Q: The target is a LuxR family transcriptional regulator from Micromonosporaceae.

Target sequence: MTGAEPLAGPPAVRWIVASMGECAVALTGLERGGYHPARGFSAVGPVRPVVLRYGPVVDSRGADLVLRIAARGGSVLAVLDPAGTLGRSLAVALRRCGPVRLGVDRGGQPVPGAGQPAVEDSRVLDRLVPEQRALLNRLANGETIAAAAAAEFLSLRTANRRIAQVRHLLGVHTTRDAVRIYLRQRPPGDG

Starting minibinder: SEEILKDFIEDFKELIKNAVKMSKYFSPEEVYEHVSEEFKKMAEDFIEMLKEELEEEEEEEEEQ

A model of the two together, with the target as the first chain:
Amino acid sequence: MTGAEPLAGPPAVRWIVASMGECAVALTGLERGGYHPARGFSAVGPVRPVVLRYGPVVDSRGADLVLRIAARGGSVLAVLDPAGTLGRSLAVALRRCGPVRLGVDRGGQPVPGAGQPAVEDSRVLDRLVPEQRALLNRLANGETIAAAAAAEFLSLRTANRRIAQVRHLLGVHTTRDAVRIYLRQRPPGDG
Amino acid sequence: SEEILKDFIEDFKELIKNAVKMSKYFSPEEVYEHVSEEFKKMAEDFIEMLKEELEEEEEEEEEQ
Repeated sequence: MTGAEPLAGPPAVRWIVASMGECAVALTGLERGGYHPARGFSAVGPVRPVVLRYGPVVDSRGADLVLRIAARGGSVLAVLDPAGTLGRSLAVALRRCGPVRLGVDRGGQPVPGAGQPAVEDSRVLDRLVPEQRALLNRLANGETIAAAAAAEFLSLRTANRRIAQVRHLLGVHTTRDAVRIYLRQRPPGDG
Repeated sequence: SEEILKDFIEDFKELIKNAVKMSKYFSPEEVYEHVSEEFKKMAEDFIEMLKEELEEEEEEEEEQ
């Protein structure tokens, strides 16, 4: 049998995003790139990289389904918190199949995160990025959010969003509780 | 504060724009659940920002 084999299908994608909203942004870009979105990870027939399986992953059963598709060379876009226990475990497992994308910016591009060093024995504060810690430190020293935002060259809107992400990561509902956790973990006398 | 309200309105606009994008890929029920959950978080943050602004104004007045 002679003839050129098709060489260019799109490469398999392995992507984790934190929300259905982020998922929609990623899907918009992927569909323009030639991928065919298909909802759900169960009951998958033949696996092709061009068919992108997407949806929420809420438990280990869902994560296993995602991994089976990826291990067969398929494309997956999983919705779950990449910083949570299941999300981190899924990302590690997916990396055995190939490069993994985490998060999405407004332009539909992955947020760099796969090359960051991981600290297995981390305190919760060690999981915060430097920008988040900088804002918390200013708030802990008594600055208002507006003053902290200005000092960090941020709009108040951006600063508030970063603090909201901190509250989510720390599992608290108020900025004061986030600051309290930060002070509890910081050495005394820094202030 | 008028700035806190303005930021809340802009965040809500972005939430709705994203919901329109979501409707292509997710069911109406999933879009509703996402928008409802995100709006609840936005409202909680809005109220908390107002409370923190008031509390810091009171603390500054008491300190000198």

A: Every structure here, and every gain, loss or lack of change, is a computational estimate rather than a measurement.

Q: What does Y to L at binder position 25 do?

A: Y25, in the first helix, packs against target A24, L27 and Y54, hydrogen-bonds to E31, and makes a backbone hydrogen bond to Y54. The mutant is strongly disfavored by the calculation, and no reliable complex emerges. Leucine lacks both the ring and the hydroxyl, which this site probably needs.

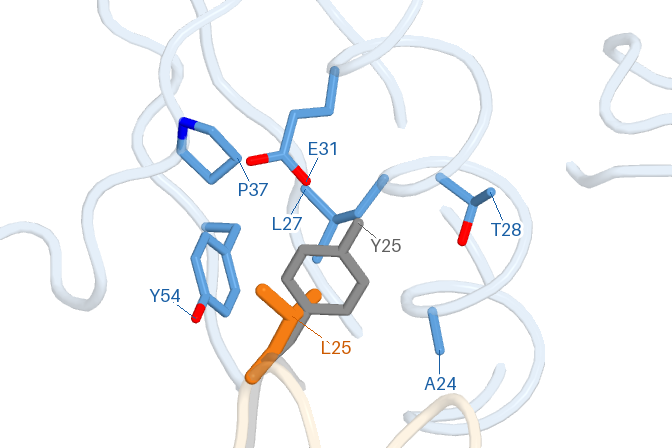
Y to L at position 25, laid onto the parent's pose near target A24, L27, E31 and Y54, with the old side chain gray, the new one orange and target residues blue. Only one of the repeated predictions is pictured each time, with dashes for its possible hydrogen bonds; the text counts only contacts that most of the models share.

Q: How about E to L at position 30, H to M at 34, E to D at 52 and E to Q at 55?

A: All lie in the second helix. E30 rests on target M20 and forms a salt bridge with R39. H34 grazes target S19, M20 and G21, E52 grazes I145, and E55 has no lasting contact. The result is a large predicted loss, with no dependable pose. Removing the salt bridge may contribute, but the substitutions cannot be separated.

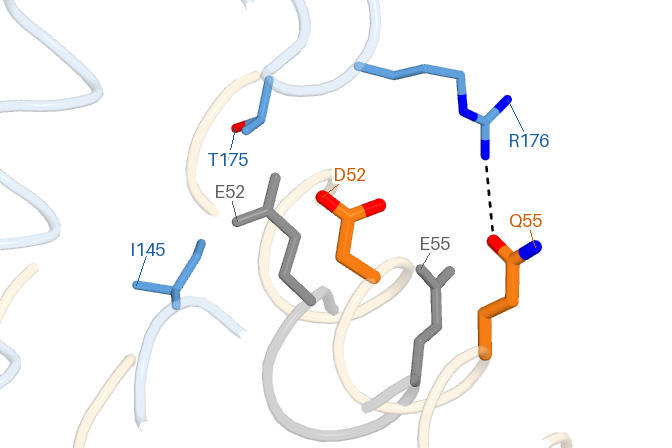
E to D at position 52 and E to Q at 55, with target I145, T175 and R176.

Q: And E to H at position 10, Y to F at 25, F to L at 26 and E to R at 48?

A: Y25 lies against the target's A24, L27, E31 and Y54, and F26, in the loop between the helices, against M20, C23 and Y54. E10 and E48 lack stable contacts. This mutant is predicted to bind far worse and cannot be placed confidently. Losing the hydroxyl at 25 and the ring at 26 are both plausible causes.

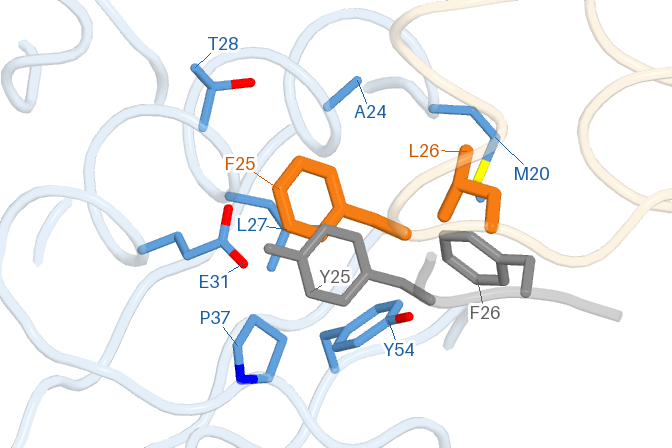
Y to F at position 25 and F to L at 26, with target M20, L27, E31 and Y54.

Q: What about N to E at position 18?

A: N18, in the first helix, touches target G21 and hydrogen-bonds to its backbone. The substitution is predicted to be beneficial, and the mutant becomes the parent sequence. E18 still touches G21 but drops the hydrogen bond, so the contacts leave the gain unexplained.

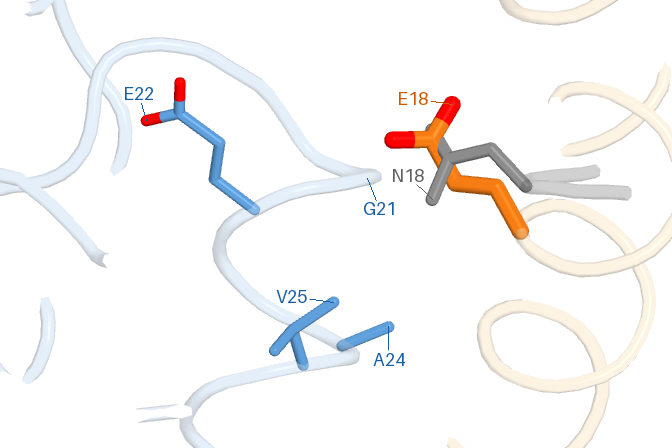
N to E at position 18, beside target G21, E22, A24 and V25.

Q: What follows from E to D at position 30?

A: E30 contacts target M20 and pairs with R39. By the model, the mutant is less likely to bind, so the parent sequence stays. D30 keeps both interactions, leaving no obvious cause, though its shorter reach may give poorer geometry.

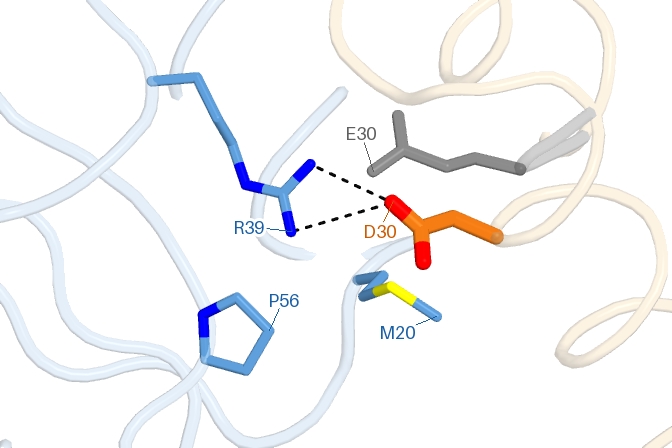
E to D at position 30, with target M20, R39 and P56.

Q: Take I to A at position 4, K to L at 6, Y to F at 25 and E to K at 30.

A: I4 and K6 have no consistent target partners. Y25 has its earlier contacts plus target P37, and E30 pairs with R39. The calculation heavily disfavors the combination and finds no trustworthy pose. Phenylalanine cannot hydrogen-bond to target E31, and lysine would bring positive charge toward R39; either could matter.

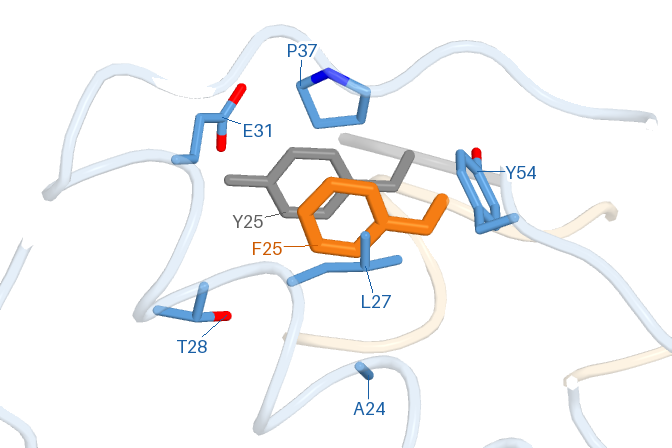
Y to F at position 25, among target A24, L27, E31, P37 and Y54.

Q: How does a mutant fare with I to L at position 4, E to D at 14, F to Y at 26 and E to W at 30?

A: I4 and E14 make no steady contact, while F26 and E30 share target M20, with F26 also on C23 and Y54 and E30 on R39. It is much less likely to bind, by the model, and its placement is uncertain. Added bulk around M20 or the missing charge pair might be responsible.

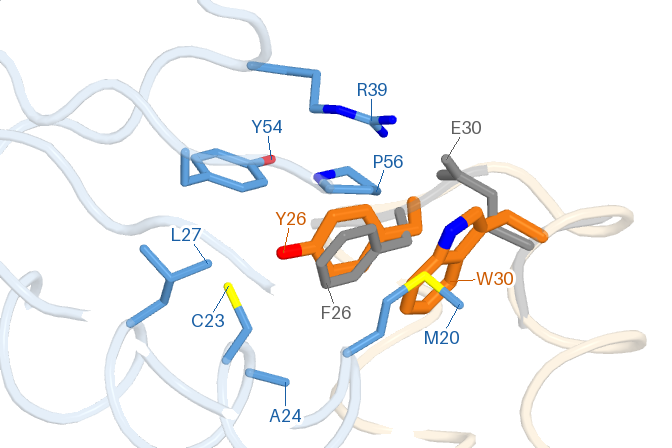
F to Y at position 26 and E to W at 30, laid onto the parent's pose near target M20, C23, R39 and Y54.

Q: What about I to Q at position 4, Y to H at 25, F to E at 26 and E to F at 56?

A: Y25 and F26 cover the target patch around M20, L27 and Y54. E56 only brushes target L156, and I4 has no regular partner. The set is predicted to be highly deleterious, with no convincing complex. Histidine and glutamate probably suit this largely nonpolar patch poorly, though neither is tested alone.

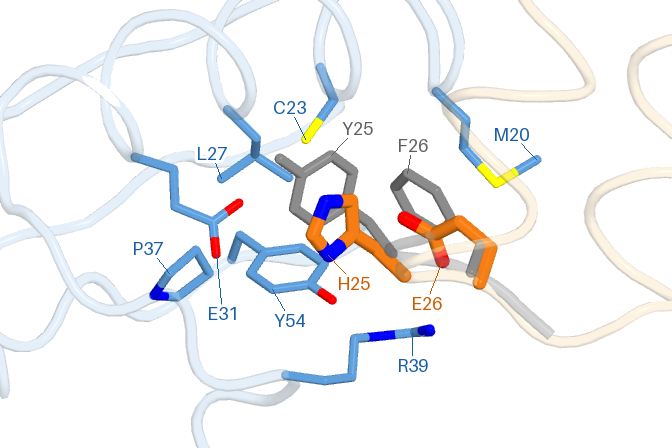
Y to H at position 25 and F to E at 26, laid onto the parent's pose near target M20, L27, E31 and Y54.

Q: And E to Y at position 14?

A: E14, in the first helix, has no lasting hold on the target. The calculation favors this mutant, making it the parent sequence. Y14 packs against target R106 and H173, and binder K21 picks up A24 and T28. A broad ring can lie against arginine and histidine side chains, which likely extends the interface.

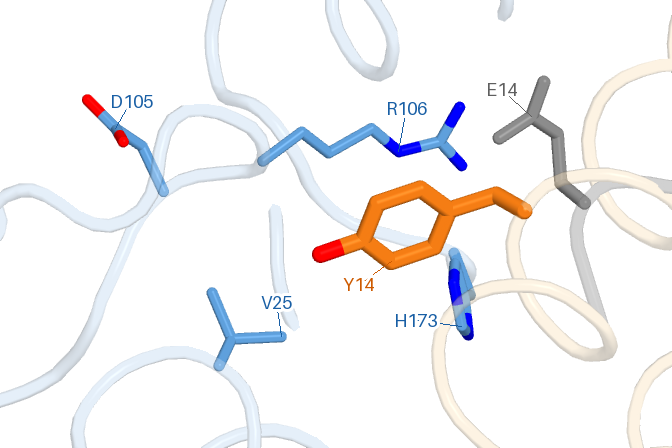
E to Y at position 14, with target V25, D105, R106 and H173.

Q: What does Y to N at position 25 do?

A: Y25 touches target A24, L27, P37 and Y54 and hydrogen-bonds to E31. This mutant is predicted to bind much worse. N25 retains L27 and Y54, including the backbone hydrogen bond, but loses A24, P37 and E31, while binder F26 loses a contact with R39. With the leucine result, this suggests that the site needs tyrosine's combination of a broad ring and a far-reaching polar tip.

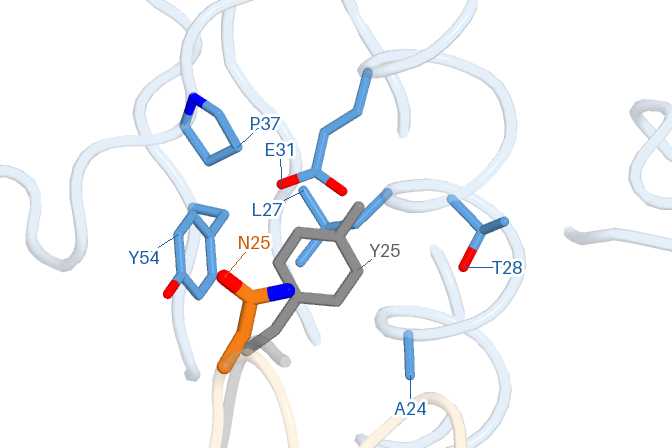
Y to N at position 25, amid target A24, L27, E31, P37 and Y54.

Q: Consider D to Q at position 11, Y to F at 14, E to L at 30 and E to M at 52.

A: D11 forms a salt bridge with target R106, Y14 touches R106 and H173, E30 holds M20 and R39, and E52 touches L156. Together they give a predicted loss, and the parent sequence stands.

Q11 moves to target R167 and T174 and hydrogen-bonds to the T175 backbone. F14 touches H173 and T174, M52 touches A146 and L156, and L30 barely reaches M20. Binder D7 gains a salt bridge with R167, but binder K21 loses its packing and E18 nears the like-charged target D177. The new contacts apparently fail to offset those lost, including the bridges to R106 and R39.

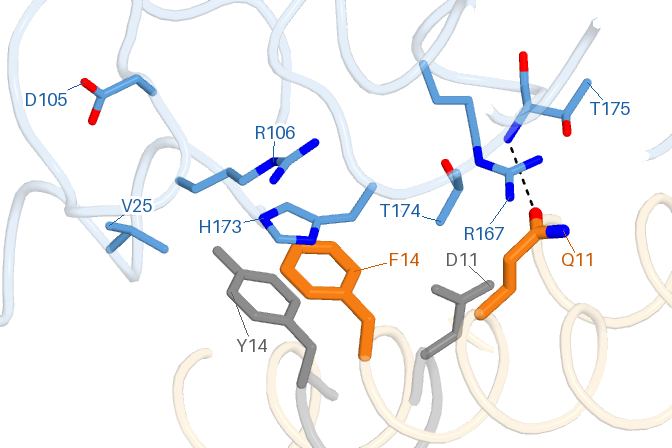
Y to F at position 14 and D to Q at 11, with target R106, R167, H173 and T174.

Q: How about L to Y at position 15?

A: L15, in the first helix, has no stable target contact. The mutant is disfavored by the calculation and is set aside. Y15 gains no partner, and binder E56 loses a hydrogen bond to the backbone of target L156. The contacts do not show how that distant change arises.

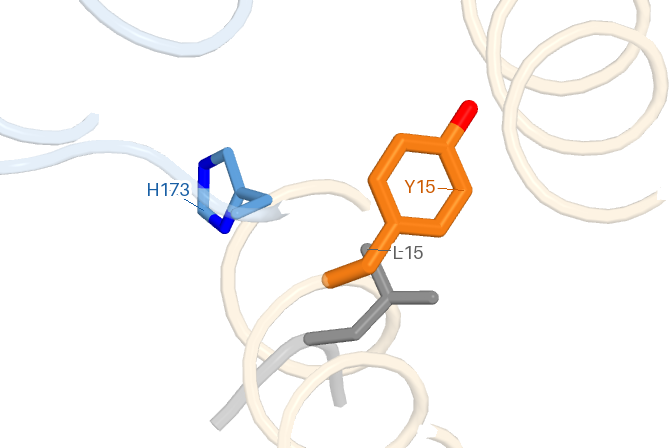
L to Y at position 15, near target H173.

Q: And E to D at position 10, K to S at 13, K to L at 21 and E to N at 52?

A: E10 grazes target R106, K13 has no steady partner, K21 lies on A24, V25 and T28, and E52 touches L156. This mutant is predicted to bind better and becomes the parent sequence. L21 touches only target V25, the other new residues make no lasting contact, and binder E56 loses its hydrogen bond to L156. Leucine against valine is a reasonable nonpolar match, but the contacts do not explain the gain, and no substitution can be singled out.

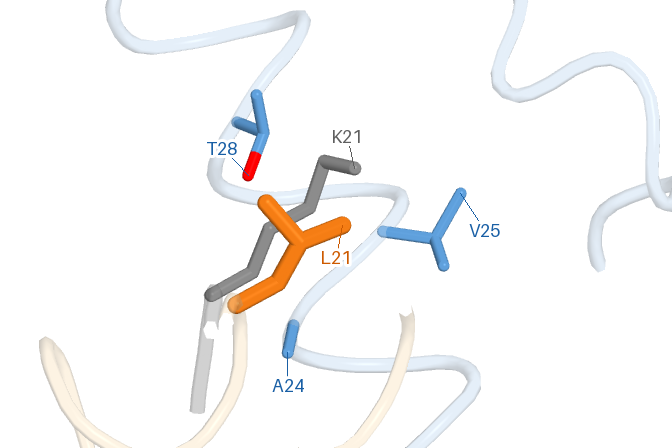
K to L at position 21, with target A24, V25 and T28.

Q: What does E to D at position 3 do?

A: E3, near the binder's N terminus, only skims target R157. The substitution is predicted to be neutral and is not kept. D3 has no stable contact, so that light touch seems dispensable.

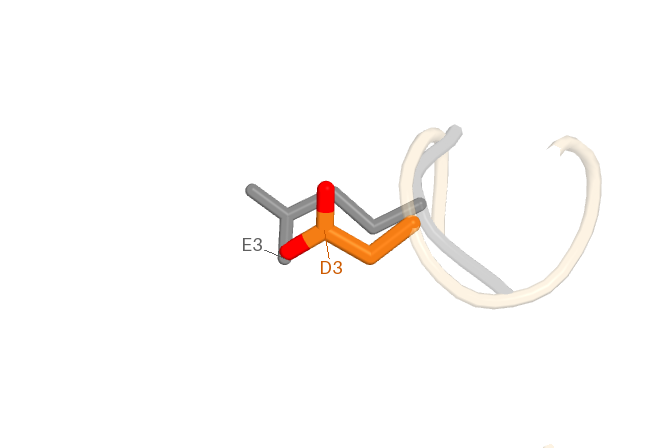
E to D at position 3, with the old binder laid onto the new pose and no target residue close enough to draw.

Q: What about M to L at position 22, Y to A at 25, F to H at 26 and H to R at 34?

A: M22 packs against target M20, G21 and A24, and H34 against G21. Y25 and F26 flank target Y54, also reaching E31 and R39, respectively. A large predicted loss follows, without a credible pose. Removing the tyrosine ring could be enough, judging by the single substitutions there, so little can be concluded about the others.

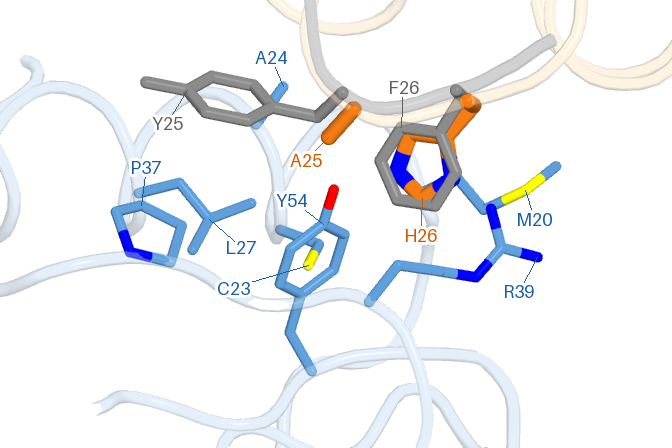
Y to A at position 25 and F to H at 26, laid onto the parent's pose near target M20, L27, R39 and Y54.

Q: And E to I at position 55?

A: E55, late in the second helix, makes no consistent target contact. By the model, the mutant is about as likely to bind, and the parent sequence remains. I55 finds no partner either, presumably because it lies outside the interface.

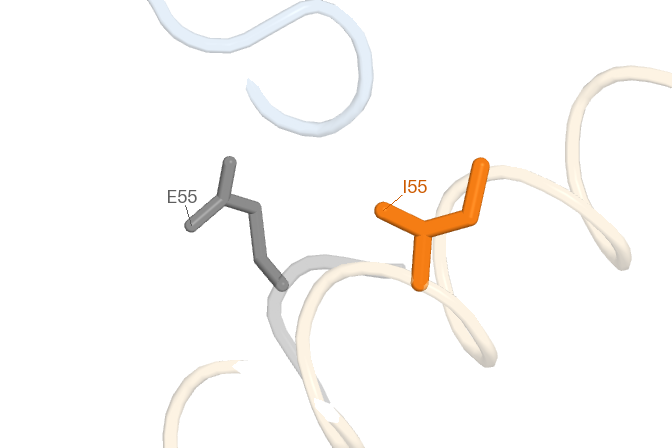
E to I at position 55, with the old binder laid onto the new pose and no target residue within drawing range.

Q: How does E to D at position 38 fare?

A: E38, in the second helix, hydrogen-bonds to target H173 and sits near the like-charged D177. The substitution is predicted to be deleterious and is dropped. D38 has no steady contact, probably because it is too short to reach H173.

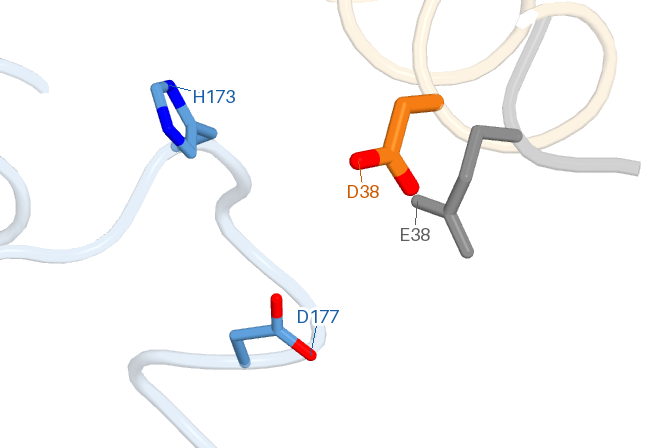
E to D at position 38, with target H173 and D177.

Q: What about D to F at position 45?

A: D45, in the second helix, rests on target T174. The calculation shows essentially no change, so the parent sequence is retained. F45 makes no lasting contact and the pose shifts, suggesting that the T174 contact is not critical.

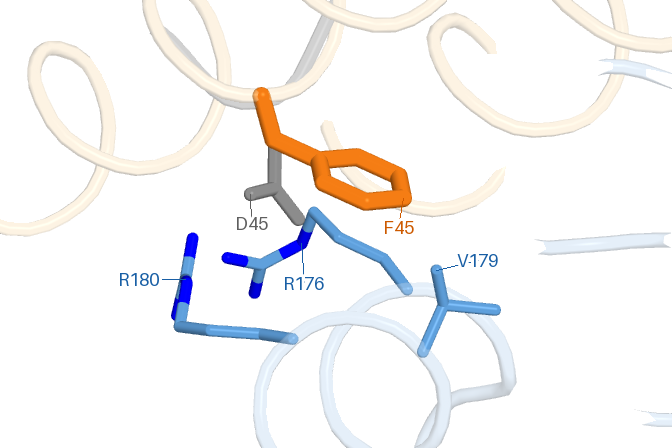
D to F at position 45, with the old binder laid onto the new pose near target R176, V179 and R180.

Q: Which design comes out best overall?

A: It carries N to E at position 18, E to Y at 14, and the group of E to D at 10, K to S at 13, K to L at 21 and E to N at 52. It is predicted to bind far better than the starting design, with a confidently modelled interface.

Its sequence: SEEILKDFIDDFSYLIKEAVLMSKYFSPEEVYEHVSEEFKKMAEDFIEMLKNELEEEEEEEEEQ

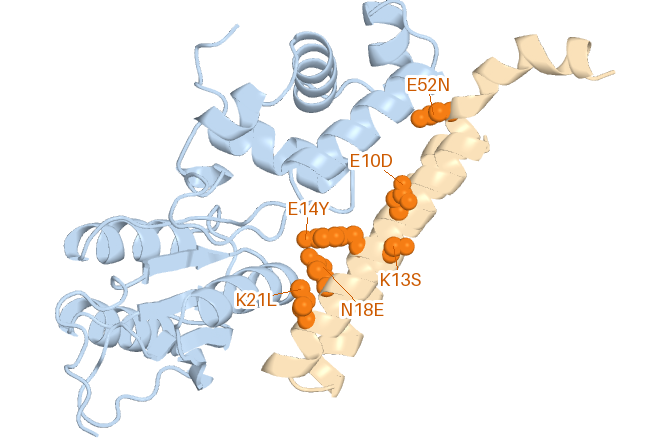
The final complex, with the target pale blue, the binder pale orange and side chains that differ from the start as orange spheres.

Q: What does this target want from a binder?

A: The predictions favor tyrosine at binder position 25, packed among target A24, L27, P37 and Y54 and hydrogen-bonded to E31. Beside it, M22 and F26 supply nonpolar packing on target M20, though they are only altered in groups, and binder K24 pairs with E31.

Around target H173, they favor tyrosine at 14, which also reaches R106, and glutamate at 18 and 38, both hydrogen-bonded to H173 in the final model. Acidic binder residues meet the target's arginines: E30 with R39, and D11 with R106 and R167.

The predictions argue against replacing Y25, shortening E30 or E38 to aspartate, or putting tyrosine at 15. Binder positions 3, 45 and 55 appear indifferent to the substitutions tried.